The target is the tail terminator protein from Phobosvirus.

Target sequence: MKPLRLRLQEAVTAVLESVPQTYGDTDTLAGHVFRGRAIFGDDDPLPMVCILEDVDEKLQTPTPVGGKSTKFPWTLLVQGFVEDDRLNPSDPAQVLMALVRQRLMQEVVKAQGSGPNRPPVSAAGQGPFGFGNVITEVRMSPGVVRPADEVNGKSYFWFKLTLEIVENGLDPFS

Starting binder sequence: HKKVKFLIIDLNESEEYYFEADDLDEMADILRRELLKRGRIVVQYTNPRGLLFIKPFVASSAEEADREVRAFMRLVREYEN

Folding the sequences together gives this model.
Amino acid sequence: MKPLRLRLQEAVTAVLESVPQTYGDTDTLAGHVFRGRAIFGDDDPLPMVCILEDVDEKLQTPTPVGGKSTKFPWTLLVQGFVEDDRLNPSDPAQVLMALVRQRLMQEVVKAQGSGPNRPPVSAAGQGPFGFGNVITEVRMSPGVVRPADEVNGKSYFWFKLTLEIVENGLDPFS
Amino acid sequence: HKKVKFLIIDLNESEEYYFEADDLDEMADILRRELLKRGRIVVQYTNPRGLLFIKPFVASSAEEADREVRAFMRLVREYEN
């Protein structure tokens, strides 16, 4: 039995694993997305994407919605690591970040009521990441790209992915 | 010995700061100061063996900052050699 936040992280992982890429020996990031890891070495694949919860204290003071549910912003830090290019070191990270954000933008659009004929997101298996009305909004920060340096020997990017989620406090496994 | 170099990302301001320290003890001092000052940070550090450490921190008091930094430095020293 998996709690909502773990199921959400798994769904985000699956979406990220579907991202096409051209800098490794695979067609997508399948097997190259990691959750909660703090230490990486030469045995880990490149390119790779790492998901960490943002330790924002606001996640500890949720707003009640109805008698048993709460709504709050839940933020993931998305970091990507790519072998740099000898001539233009940050270019591979720029490209991968764009591909990652492009794929996630498809989920952002599902959370928006844009366009005159767009139906509301309401049913299970639909809506952002397949979570229907559980996710009421999806946002991404602008993102930062840096070339390889003495601290991080790989070209890299990071941005915040924020999901406004509704969680059942009496049954966090639902 | 080589200087210890690390990156601090301030998650509240979305800013990045590079630091150098003479050793891991000075690194710990800088981390405590910056974590207490900023409240929410991410640290990136690659040790001499090429292991990359990525650690988010939150603290609202000097005692909490010291506890968080001590735990992280214990992990870093565990992989030193």

All structures and binding outcomes here are computed predictions, and none is measured in an experiment.

## Round 1

The binder takes Leu11Lys + Arg40Val. Leu11 makes a backbone hydrogen bond to the target's Lys160, while Arg40 forms a salt bridge with its Asp54 and rests against its Asp56. As modeled, the pair severely impairs binding. The variant cannot be placed reliably. Likely causes are the lost salt bridge and a new positive charge near the target's Lys160.

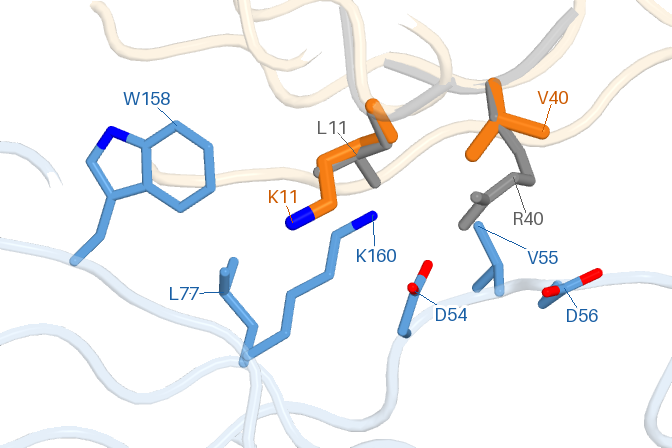
Leu11Lys + Arg40Val overlaid on the earlier pose, with old side chains gray, new ones orange and target residues, including Asp54, Asp56 and Lys160, blue. These views use one predicted model apiece and draw its polar contacts as dashes; the text follows the consensus of the predictions, so the two can differ.

## Round 2

Next is Glu16Lys + Gln44Ile. Glu16 pairs with the target's Arg146 and hydrogen-bonds to its Trp158; Gln44 hydrogen-bonds to its Gln79. The change is predicted to hurt binding badly. No dependable bound structure emerges. Lysine would plausibly repel Arg146, and isoleucine's side chain cannot hydrogen-bond.

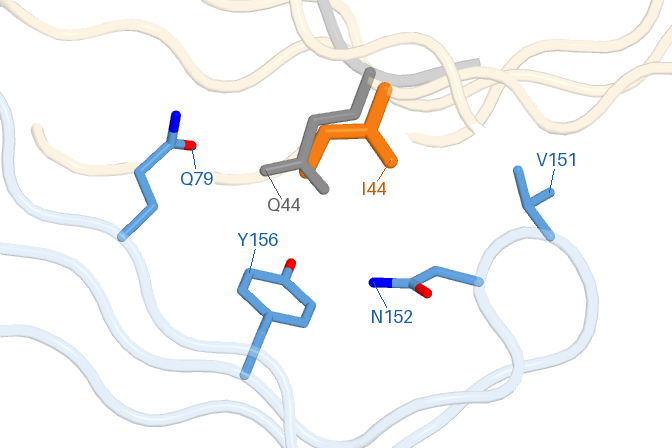
Gln44Ile with target Gln79, Asn152 and Tyr156.

## Round 3

Leu51Tyr + Leu52Glu alters the binder's fourth strand. Leu51 grazes the target's Ile39 to Gly41 loop, while Leu52 bonds backbone to backbone with its Phe40 and leans on its Phe81. Predicted affinity falls. The binding position becomes uncertain, perhaps because a carboxylate is costly to bury beside aromatic rings.

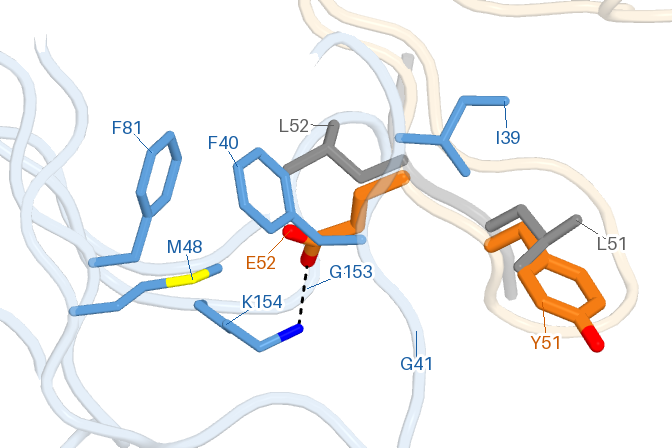
Leu51Tyr + Leu52Glu with target Ile39, Phe40 and Phe81.

## Round 4

Lys55Tyr + Pro56Lys lies further along that strand. Lys55 has no lasting target contact, and Pro56 touches the target's Leu52. The computed verdict is stabilizing for binding, and this variant becomes the running best.

Tyr55 brushes the target's Ala38 and Lys56 lies against its Asp54, while the binder's Val58 leaves the target's Val55. A positive side chain may suit this acidic patch, and removing proline may relax the strand, but neither substitution is tested alone.

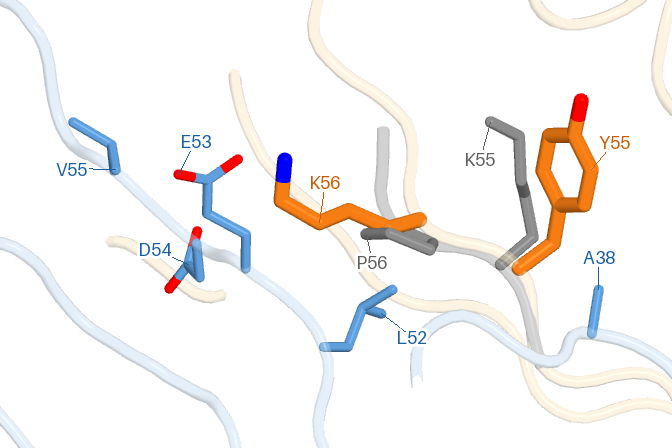
Lys55Tyr + Pro56Lys with target Ala38, Leu52 and Asp54.

## Round 5

Arg40Leu + Leu52Met is built on the running best. There, Arg40 bridges the target's Asp54 and Asp56, and the binder's Leu52 contacts target Phe40, Phe81 and Asn152. This form is predicted to grip far less tightly. Met52 keeps those contacts, but Leu40 only skims the target, so the missing salt bridges are the likelier cause.

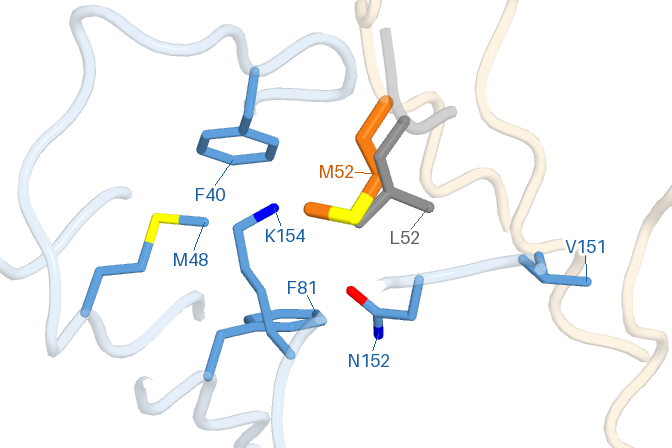
Leu52Met with target Phe40, Phe81 and Asn152.

## Round 6

Leu52Val + Ile54Val shortens two binder side chains that touch the target's Phe40 and Phe81. Ile54 also bonds to the backbone of target Ala38. In the model, binding is greatly impaired. Both valines keep their backbone bonds but lose Phe81, and Val52 also loses target Asn152. Thinner coverage of the aromatic patch may be responsible.

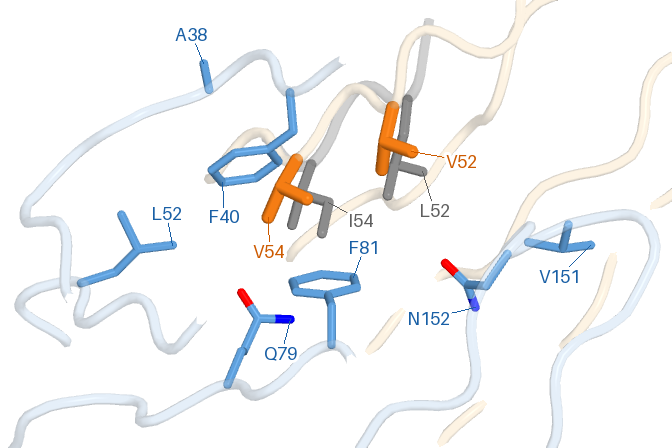
Leu52Val + Ile54Val with target Ala38, Phe40 and Phe81.

## Round 7

In Leu11Arg + Glu16Ala, the outgoing leucine sits against the target's Asp54 and Leu77, and the glutamate engages its Arg146 and Trp158. The change hurts predicted binding severely, and the running best stands. The variant finds no convincing placement. As in round 1, a positive charge near target Lys160 coincides with a lost salt bridge.

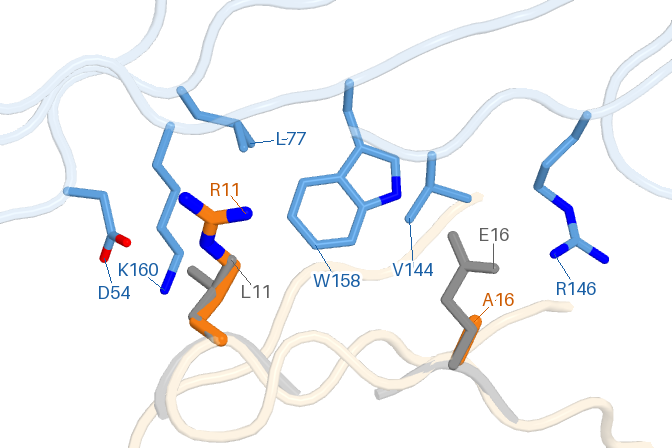
Leu11Arg + Glu16Ala overlaid on the earlier pose, with target Leu77, Arg146 and Lys160.

## Round 8

Glu16Phe + Thr46Leu replaces the binder's partner for target Arg146 and a threonine that hydrogen-bonds to the backbone of target Val151. It seems to diminish predicted affinity sharply. Phe16 lies against the target's Arg146 and Trp158, Leu46 hardly reaches Val151, and the binder's Tyr18 loses Arg146. Nonpolar contact apparently fails to repay the lost polar bonds.

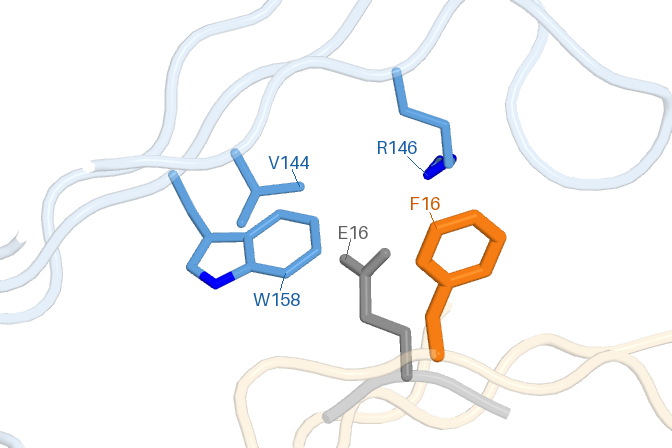
Glu16Phe with target Val144, Arg146 and Trp158.

## Round 9

The substitutions are Leu7Ile + Lys56Phe. Leu7 lightly touches the target's Arg146 and Val151, and Lys56 rests on its Asp54. The modeled verdict is destabilizing for binding. Ile7 settles against Val151 and Phe56 still meets Asp54, but the binder's Tyr18 loses Arg146. Removing a positive charge from the acidic patch may contribute.

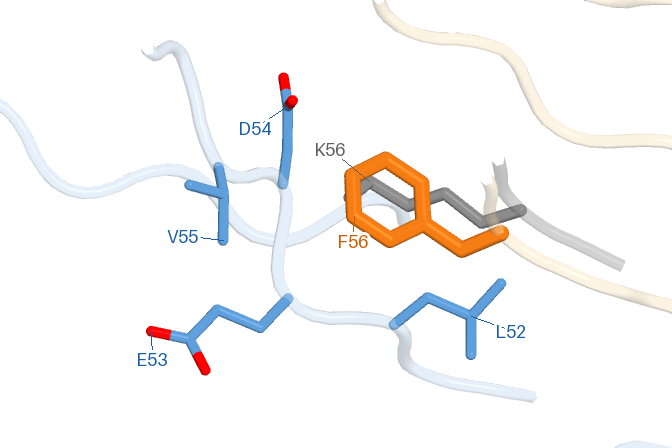
Lys56Phe with target Glu53 and Asp54.

## Round 10

Ile9Val + Glu16Leu changes two binder residues that contact the target's Trp158, with Glu16 also pairing with its Arg146. This form is expected to hold the target less tightly. Val9 retains Trp158, and Leu16 touches target Arg146 and Tyr156. The glutamate's polar bonds are gone, as is the hydrogen bond from the binder's Tyr18 to Arg146, which may account for the decline.

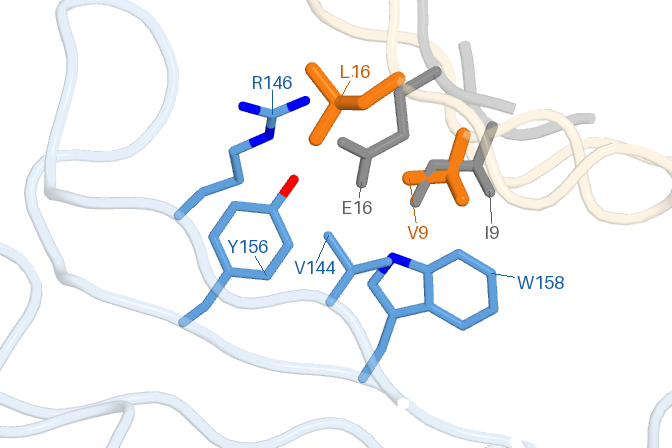
Ile9Val + Glu16Leu with target Arg146, Tyr156 and Trp158.

## Round 11

Leu7Phe + Arg40Glu replaces a leucine at the fringe of target Val151 and the arginine bridging target Asp54 and Asp56. Modeled binding is heavily impaired. Phe7 gains contact with Val151, but Glu40 sets a negative charge beside both aspartates. Attraction turned to repulsion is the probable explanation, consistent with both earlier replacements of Arg40.

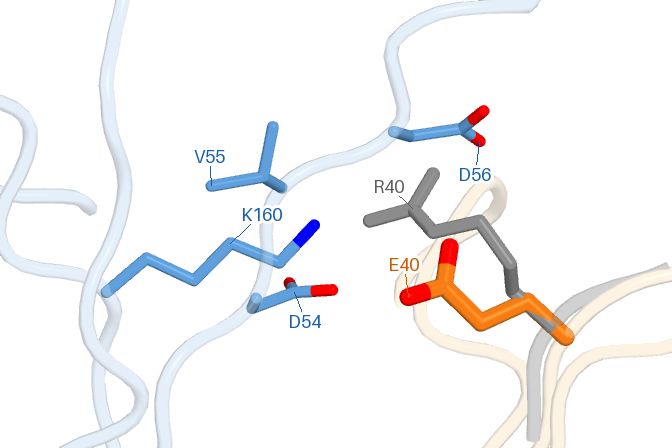
Arg40Glu with target Asp54, Asp56 and Lys160.

## Round 12

With Ile9Met + Ile54Glu, the outgoing isoleucines contact the target's Trp158 and its Phe40 and Phe81, respectively. The change is computed to hurt binding. Met9 keeps Trp158 and adds target Tyr156. Glu54 keeps the backbone bond but trades the phenylalanines for hydrogen bonds to target Gln79 and Tyr156, which may not offset the cost of partly burying a charge.

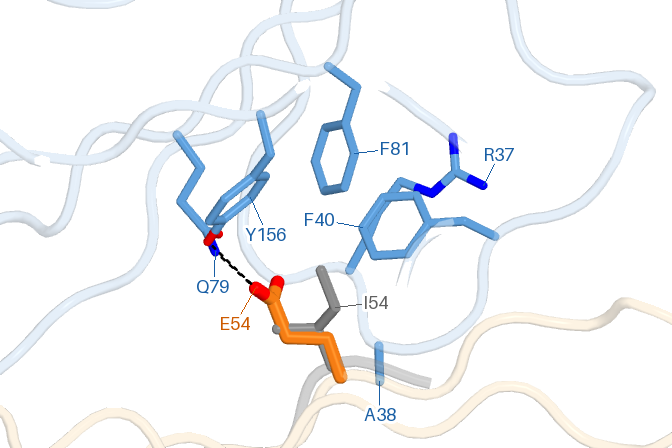
Ile54Glu with target Phe40, Gln79, Phe81 and Tyr156.

## Round 13

Leu52His + Lys56Ile replaces the leucine on the target's Phe40, Phe81 and Asn152 and the lysine on its Asp54. Affinity is predicted to drop. His52 gains a hydrogen bond to Asn152 but holds Phe40 only through the backbone, while Ile56 meets Asp54 without a charge. Either loss could matter.

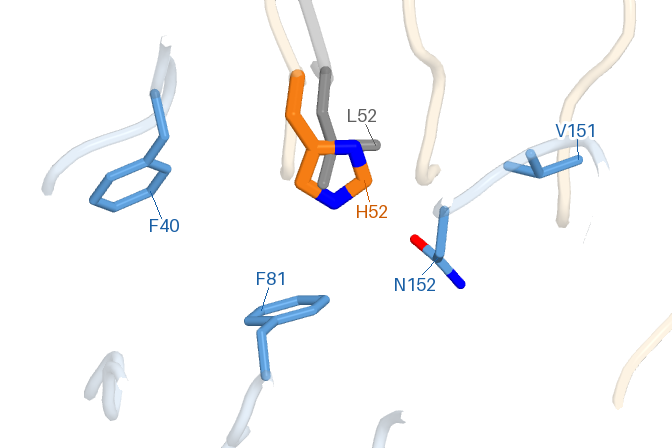
Leu52His with target Phe40, Phe81 and Asn152.

## Round 14

In Phe6Glu + Ile54Tyr, the old phenylalanine has only glancing contact with target Val151, and the isoleucine sits on target Phe40 and Phe81. The predicted verdict is strongly destabilizing for binding. With no trustworthy complex, contacts cannot explain why. Tyrosine may be too bulky here, or losing Phe6 may disturb the binder's own fold.

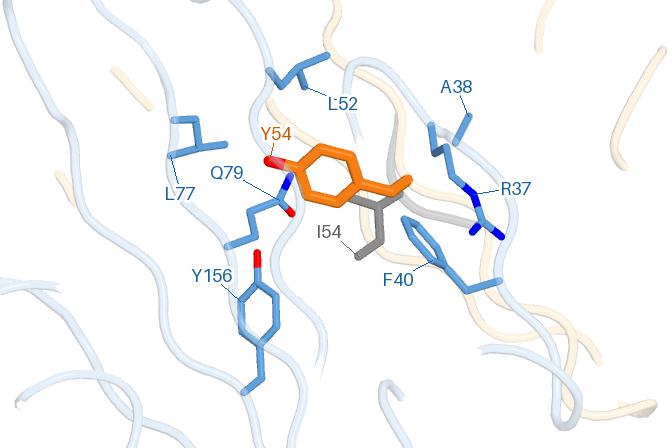
Ile54Tyr overlaid on the earlier pose, with target Ala38, Phe40 and Gln79.

## Round 15

Ser14Gly + Glu16Val alters the binder's second strand. Ser14 skims the target's Trp158 and Lys160, and Glu16 bonds to its Arg146 and Trp158. This form grips less tightly in the prediction. Gly14 still grazes Trp158, and Val16 touches Arg146 without any polar bond. That loss may contribute, as may glycine's flexibility within a strand.

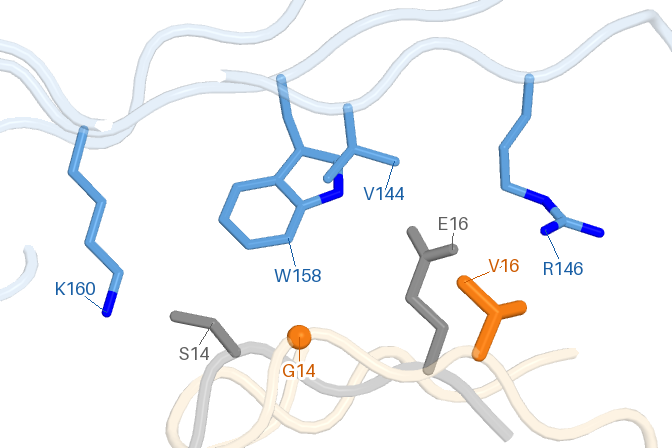
Ser14Gly + Glu16Val with target Arg146, Trp158 and Lys160.

## Round 16

Glu16His + Ile54Ser replaces the glutamate paired with target Arg146 and the isoleucine on target Phe40 and Phe81. Modeled binding appears essentially unaffected, and the running best stays.

His16 lies against Arg146 without a salt bridge, and Ser54 keeps the backbone bond and hydrogen-bonds to target Gln79. The binder's Leu7, Ile9 and Leu11 gain contacts with target Val151, Tyr156 and Trp158, respectively. These may compensate, though similar gains accompany weaker variants. Evidently neither the salt bridge nor the isoleucine is indispensable.

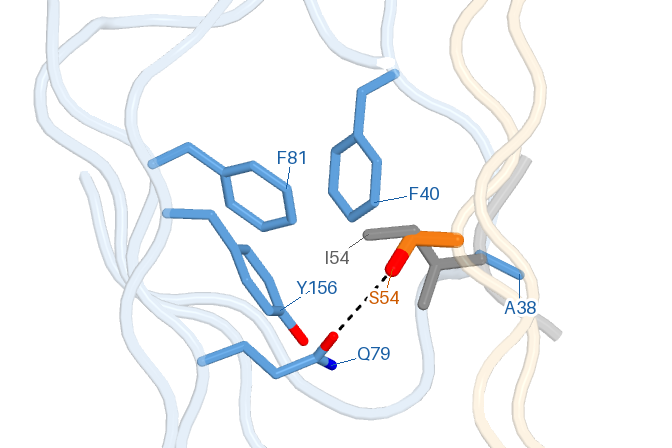
Ile54Ser with target Ala38, Phe40 and Gln79.

## Round 17

The substitutions are Leu11Ile + Tyr18Arg. Leu11 touches the target's Asp54 and Leu77 and bonds through its backbone to target Lys160. Tyr18 hydrogen-bonds to the target's Arg146 and Asp149 and leans on its Val151. The change is predicted to help binding, and it becomes the running best.

Ile11 keeps Asp54 and Lys160 but leaves Leu77. Arg18 forms a salt bridge with Asp149 and a hydrogen bond to target Tyr156, while the binder's Ser14 gains target Trp158 and a hydrogen bond to Lys160. These gains may outweigh repulsion between Arg18 and Arg146, though the credit cannot be divided between the substitutions.

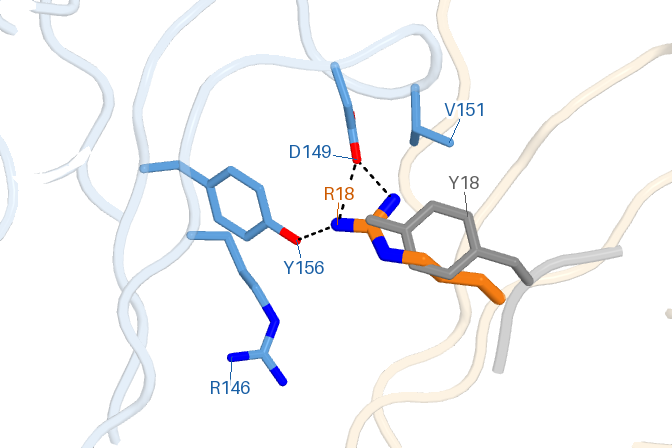
Tyr18Arg with target Arg146, Asp149 and Tyr156.

## What the predictions favor

The best design carries Leu11Ile + Tyr18Arg + Lys55Tyr + Pro56Lys. It is predicted to bind far better than the starting design, with a confidently modeled interface.

Final binder sequence: HKKVKFLIIDINESEEYRFEADDLDEMADILRRELLKRGRIVVQYTNPRGLLFIYKFVASSAEEADREVRAFMRLVREYEN

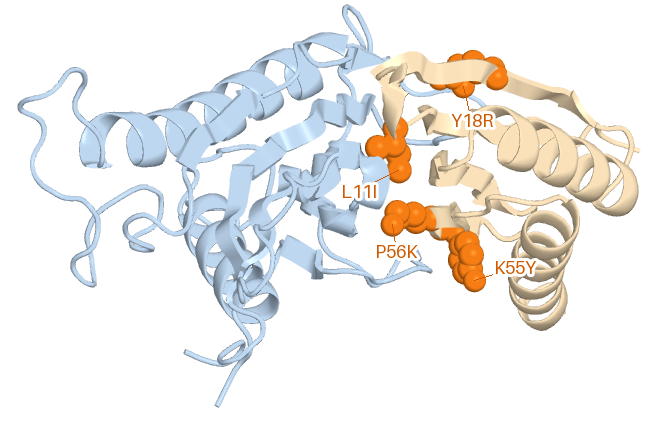
The final complex, with the target pale blue, the binder pale orange and side chains that differ from the start as orange spheres.

Because substitutions come in pairs, preferences at single positions are inferences. The predictions favor positive binder side chains facing the target's acids: Arg40 at Asp54 and Asp56, Lys56 at Asp54, Arg18 at Asp149 and Lys5 at Glu150. Every variant lacking Arg40 fares much worse.

Binder positions 52 and 54 bond to the backbone of the target's Phe40 and Ala38, with leucine and isoleucine covering its Phe40 and Phe81. Serine is tolerated at 54 alongside His16. The binder's Leu51, Phe53, Leu75 and Tyr79 give target Ile39 a hydrophobic surround.

Near the target's Arg146, Trp158 and Lys160, the predictions favor binder Glu16, with nonpolar side chains at 9 and 11. The binder's Gln44 and Thr46 supply hydrogen bonds to target Gln79 and the Val151 backbone.

The changes to avoid in the binder are a neutral or acidic residue at 40, a positive charge at 11, lysine or a nonpolar residue at 16, glutamate at 52 or 54, shortening both of those to valine, and hydrophobic replacements at 44, 46 or 56.